The starting design is an 87-residue helical minibinder that lays its first and third helices against a bacterial DprA winged helix domain-containing protein. Nothing here rests on a binding measurement; every structure and every effect is a prediction.

Target sequence: MLREFKIQKSKVKSESQKFANLSKDEMRIVRVLENESLQFDEIVRKLKIDSAKLGTILSFMEVKGLLKNSGGSYSLSN

Starting binder: NNERIERARRILKIGLEGLFRAVEEIYREAKRKGKDTEDVEDLLDMLEYALRVVQRPKLSEEKLRALIRFHINAVALARKLREKADQ

Backbone model:
């Protein structure tokens, strides 16, 4: 019984926990990167989002560890 | 190719601006928790300088590549500083 309530498991982030606090635009970004890497301008075109706004959102997601940026190509972090 | 260089500069400027905003949030969180902010302030200063350089009328390809490398390293540092601030 007590081992079933180990609190440390609740502190480990899961994939559903990663998505729980994402904004609408963050979720849209996750969806387009789900199965592929995209260049910055490709994301702008697919989402029809302001470039400066996208840059801010992507930077926050990078710093959170949700995205990788390799030479201008964005992909989801594992 | 001049068009390729100017596109890369535009995208880099956007990325540096976004990173600056993300690091500002790290600063506010560290300050709210009463933690030391010296390393975050240093990163903000470096980003301000990089933003001035990326906007100069003439930017050599070599300097553009150096700013791209700086941006990659700055993201990595920002992630570490964010993790530290969250502790």
């Amino acid at each position: 019984m007590l081992r079933e309530f180990k609190i440390q498991k609740s502190k480990v982030k899961s994939e559903s926990q990663k998505f729980a606090n994402l904004s609408k635009d963050e979720m849209r970004i996750v969806r387009v990167l789900e199965n592929e890497s995209l260049q910055f301008d490709e994301i702008v075109r697919k989402l029809k989002i302001d470039s400066a706004k996208l840059g801010t959102i992507l930077s926050f997601m990078e710093v959170k560890g949700l995205l990788k940026n390799s030479g201008g190509s964005y992909s989801l972090s594992n | 190719n001049n068009e390729r260089i100017e596109r890369a500069r535009r995208i880099l400027k956007i990325g540096l601006e976004g990173l600056f905003r993300a690091v500002e949030e790290i600063y506010r969180e560290a300050k709210r928790k009463g933690k030391d902010t010296e390393d975050v302030e240093d990163l903000l200063d470096m980003l301000e300088y990089a933003l001035r350089v990326v906007q100069r009328p003439k930017l050599s390809e070599e300097k553009l590549r150096a700013l791209i490398r700086f941006h990659i390293n700055a993201v990595a540092l920002a992630r570490k500083l964010r993790e530290k601030a969250d502790q």

Helix 1 makes most of the contact. Its R7 and R10 form salt bridges with target D41, I11 and I14 rest on target F40, and I14 also reaches target S51. Further along, G15 and L19 make backbone hydrogen bonds with target S59, R21 hydrogen-bonds to target T56, and A22 and E25 lie against target F60. From helix 3, V75, A78, R79 and R82 cover the target's E62, V63 and K64. Each step edits the working design, the best binder so far.

The first step combines R21N, E25G and H71R. The variant's predicted grip on the target is about as tight as before. N21 keeps the hydrogen bond to target T56, while G25 has no side chain to lay on target F60. On helix 3, H71 only grazed target N69, but the longer, positive arginine hydrogen-bonds to target S59 and pairs with target E62. Gains and losses may be cancelling, and the working design stays as it is.

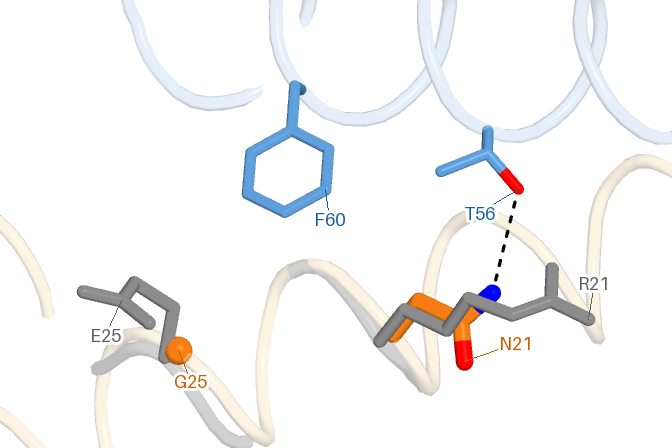
R21N and E25G beside target T56 and F60, with old side chains gray, new ones orange and target residues blue. Dashes in these pictures mark polar contacts in a single prediction; the discussion ignores those that don't recur across predictions.

Next come I14Y, R21Y and R82F, a large predicted regression from the working design. The binder can no longer be placed reliably on the target, so there are no new contacts to read. The replaced residues touched target F40, S51, T56, V63 and K64. Rigid rings may fit poorly at one or more of these sites, but we cannot say which.

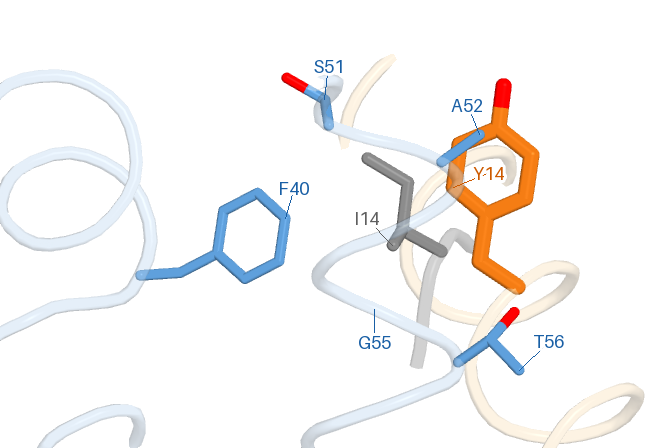
I14Y with target F40, S51, A52, G55 and T56.

Now R21N goes in alone. All told, this variant is predicted to bind much more weakly. Asparagine hydrogen-bonds to target T56 just as arginine did, so the contacts don't explain the drop. It does suggest that H71R, E25G or both were compensating in the first step.

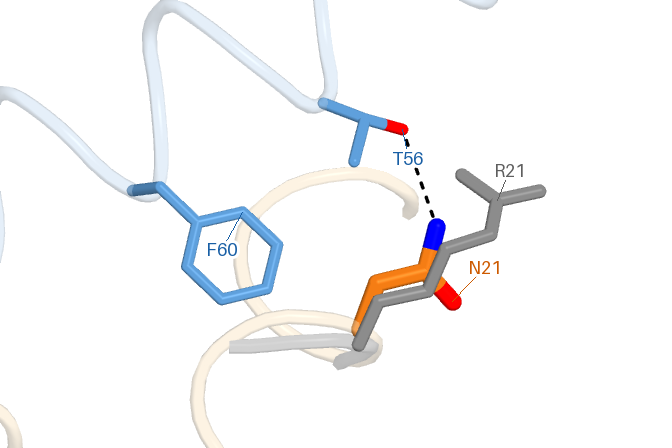
R21N with target T56 and F60.

With I11V, R21N and R82Y installed, the binder is expected to be inferior. The shorter V11 leaves target F40 and merely brushes target G71 and G72. Elsewhere the interface grows: N21 both bonds to and presses against target T56, Y82 adds target F60 to the arginine's V63 and K64 contacts, and binder R79 hydrogen-bonds to the backbone of target E62 and V63. Uncovering F40 could outweigh all that, though R21N is also a suspect.

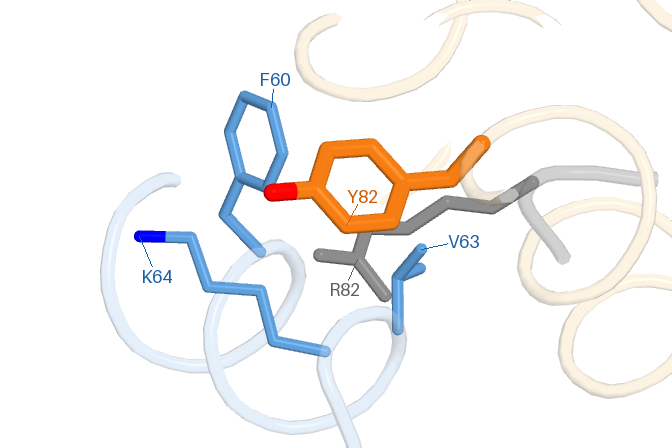
R82Y with target F60, V63 and K64.

The combination of K13L, A22V and R82Y reduces predicted affinity. Position 13 has no lasting contact as either residue. V22 extends alanine's contact with target F60 to S59 and V63, and Y82 again reaches F60. However, binder I11 comes off target F40, and R21 swaps its hydrogen bond to target T56 for simple packing. Perhaps helix 1 shifts, paying for local gains with losses along its length.

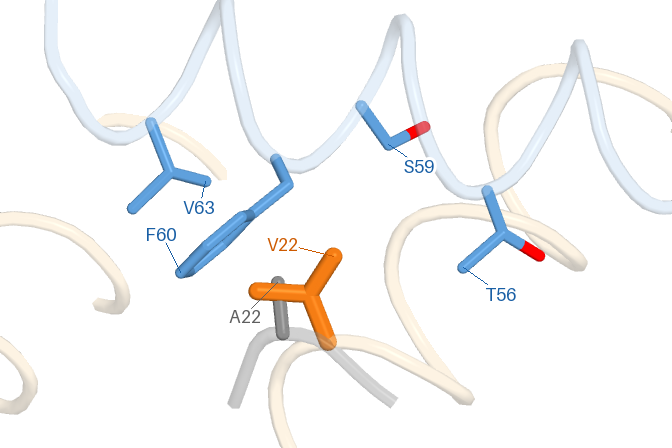
A22V with target T56, S59, F60 and V63.

If E25G, R56E and R82Y go ahead, the working design is expected to remain the better binder. G25 gives up target F60, and this time Y82 touches only target V63 and K64, as arginine did. Binder position 56 reverses its charge in a loop that makes no steady contact. The lost packing is a possible cause, but these edits can't be separated.

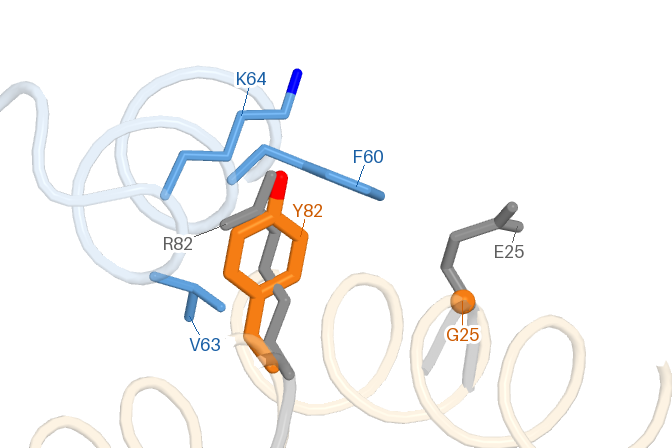
R82Y and E25G with target F60, V63 and K64.

The next step is I11L alone, and the modelled grip is far looser. Leucine sits on target F40 as isoleucine did, so no missing contact accounts for it. The two differ only in where they branch, which suggests that shape matters here as well as hydrophobicity.

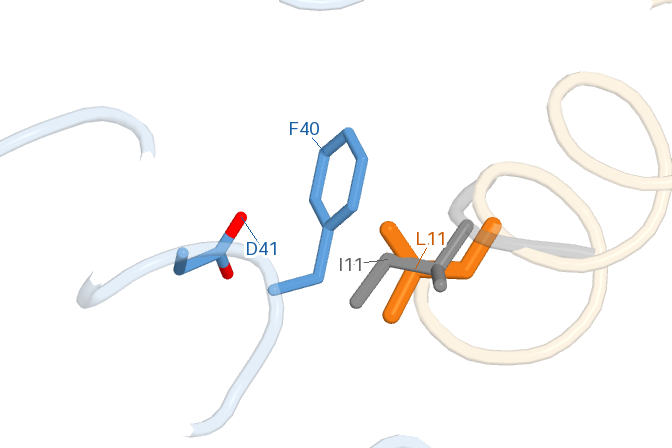
I11L with target F40 and D41.

Then come R21N, E25G and R82Y together, and the prediction is a steep regression. N21 keeps its bond to target T56 and also packs there, and Y82 holds target V63 and K64. But G25 loses target F60, and the unedited I11 slips off target F40. This variant differs from the first only at binder positions 71 and 82, so the missing R71, the added tyrosine or both account for the gap. The starting sequence is still the working design.

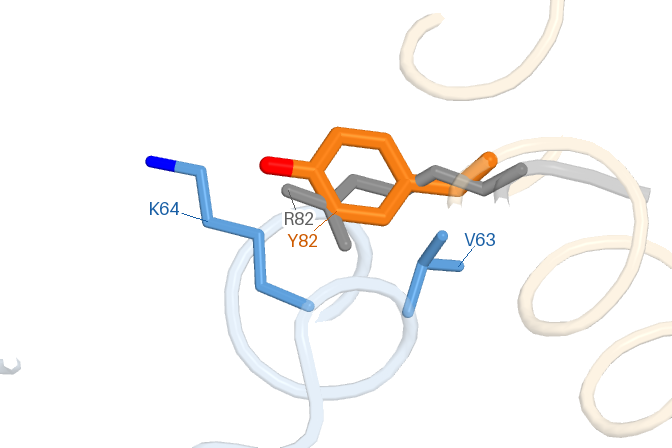
R82Y with target V63 and K64.

The following step makes G15L, R21N and Q87A. Taken together, they are predicted to bind the target more strongly. L15 keeps the backbone hydrogen bond to target S59 and adds a hydrophobic side chain against target F40, where glycine offered none. N21 still bonds to target T56, position 87 stays clear of the interface, and binder R10 loses its salt bridge with target D41. Since R21N did badly alone, leucine filling space beside the aromatic ring is the likeliest source of the gain, though it is never tested separately. All three edits are carried forward.

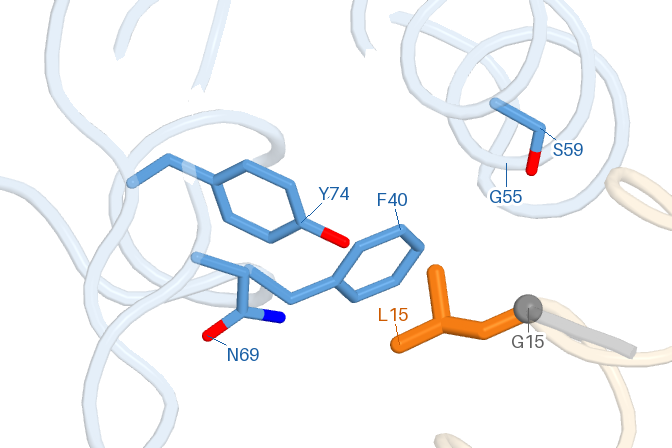
G15L with target F40, G55, S59, N69 and Y74.

With I11V, L15F and R82K in place, we expect a far inferior binder. V11 again loses target F40. F15 touches target F40, G72 and Y74 but drops the backbone bond to target S59, and binder I14 leaves target S51, as though the larger ring displaces the helix. K82 keeps only its packing on target V63, whereas arginine in this working design also bonded to that residue's backbone and touched target K64.

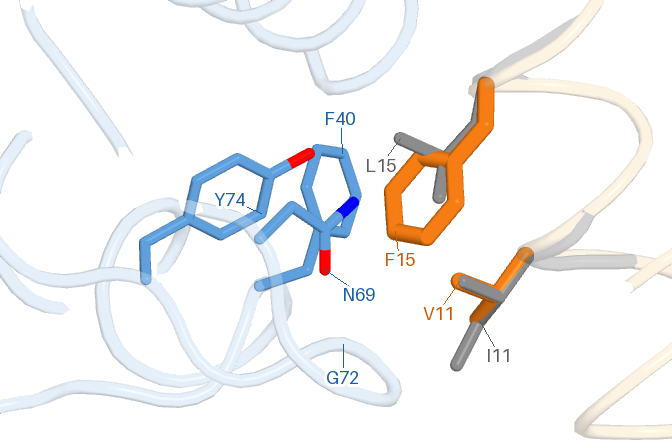
L15F and I11V with target F40, N69, G72 and Y74, the old binder laid onto the new pose.

Substituting N21P, A22I and H71K lowers the computed affinity. I22 adds target V63 to alanine's contacts with S59 and F60, and K71 forms a salt bridge with target E62 where histidine had no steady partner. Against that, P21 loses target T56, binder L19 loses its backbone bond to target S59, and E25 leaves target F60. Proline has no amide hydrogen to donate within a helix, so distortion of helix 1 is a reasonable inference.

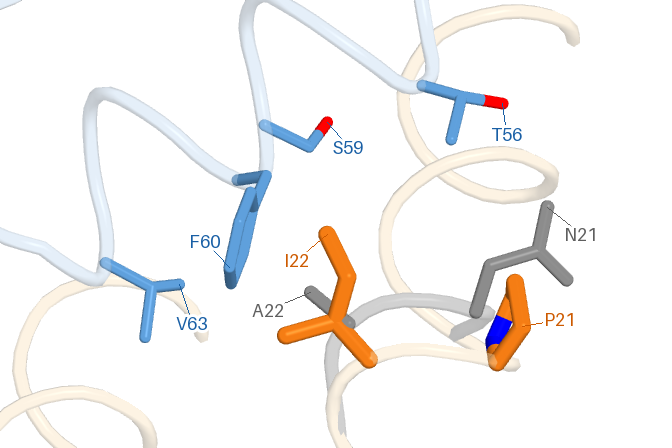
A22I and N21P with target T56, S59, F60 and V63.

If K31R is made, the working design is about matched in predicted binding. This helix 1 position keeps its charge, and neither residue engages the target, so little change makes sense. The edit is not kept.

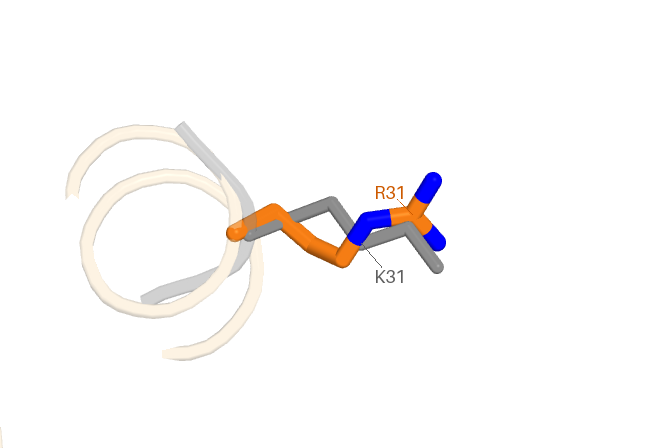
K31R, with no target residue near enough to be drawn.

The L19M variant's predicted hold is essentially no tighter or looser. Flexible methionine keeps the backbone bond to target S59 and packs against S59 and V63, but binder A78 loses its own contact with target V63. It looks like an even trade, and leucine stays.

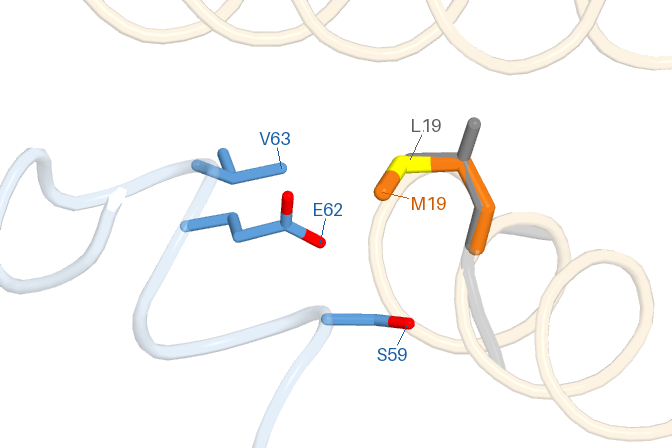
L19M with target S59, E62 and V63.

H71R, now by itself, is a predicted improvement on the working design. Where histidine had no stable contact, arginine hydrogen-bonds to target S59 and forms a salt bridge with target E62, just as in the first step. Its long reach and forked, charged tip appear well suited to serving both partners; lysine earlier engaged only E62. Here the gain belongs to a single edit, and R71 is carried forward.

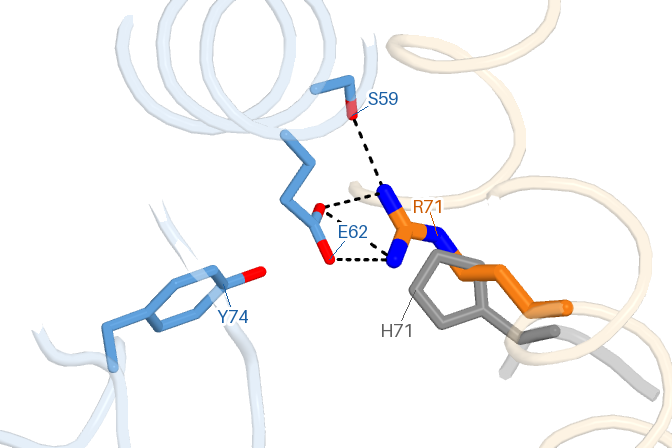
H71R with target S59, E62 and Y74.

Next are I5F, A22V and R82Y. On balance, the variant is modelled to bind more strongly, and it becomes the working design. Position 5 stays off the target. V22 spreads from target F60 to S59 and V63, Y82 adds F60 to its contacts with V63 and K64, and binder R10 regains target D41. The same A22V and R82Y pair lost ground alongside K13L, but this time I11 stays on target F40 and the bond to target T56 survives. L15 and R71 may steady the pose enough for the extra packing to pay, though the differing companion edits could also matter.

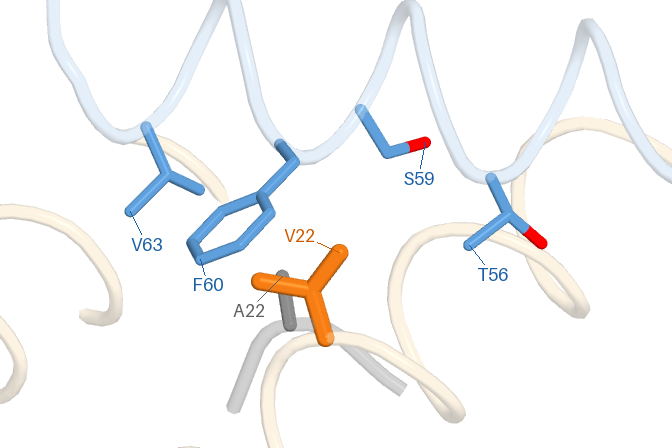
A22V with target T56, S59, F60 and V63.

With N21H, V22Y and Y82W introduced, the binder is predicted to be much poorer. H21 loses the hydrogen bond and only skims target T56 and F60. Y22 keeps target F60 and V63 but loses S59, and W82 has no steady contact at all. Each side chain is larger than the one it replaces, so crowding around target F60 is a plausible explanation. None is kept.

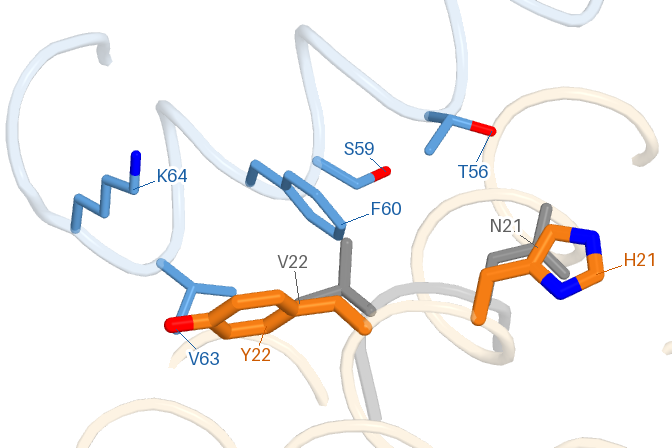
V22Y and N21H with target T56, S59, F60, V63 and K64.

The best design overall carries I5F, G15L, R21N, A22V, H71R, R82Y and Q87A. It is predicted to bind far better than the start, with a confidently modelled interface.

Final binder: NNERFERARRILKILLEGLFNVVEEIYREAKRKGKDTEDVEDLLDMLEYALRVVQRPKLSEEKLRALIRFRINAVALARKLYEKADA

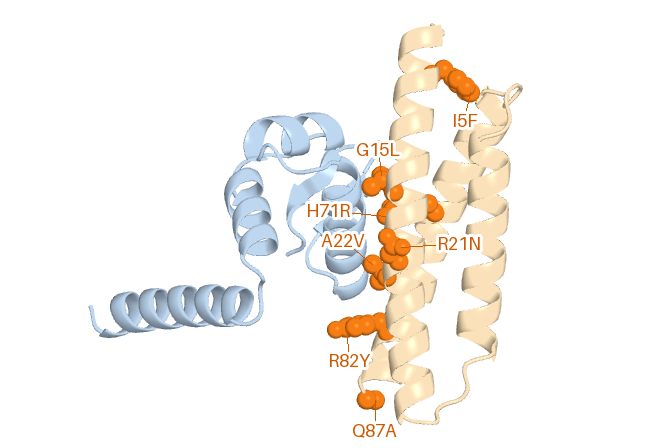
The whole final complex, with the target pale blue, the binder pale orange and side chains that differ from the start as orange spheres.

For this target, the predictions favor two closely fitted hydrophobic patches with polar links around them. Target F40 is best covered by isoleucines at binder positions 11 and 14 and leucine at 15. Target F60 and V63 take a modest branched residue at 22 and tyrosine at 82, supported by A78 and R79, although that pair of edits helped only in the later design.

Among the polar links, the best-supported choice is arginine at binder position 71, spanning target S59 and E62. The favored design also keeps R7 and R10 facing target D41, backbone bonds from 15 and 19 to target S59, and a hydrogen-bonding side chain at 21 for target T56, with no evidence that asparagine itself beats arginine. The predictions argue against leucine at 11 and, less directly because they came with other edits, against valine at 11, proline at 21, aromatic rings at 14, 15, 21 or 22, and tryptophan at 82.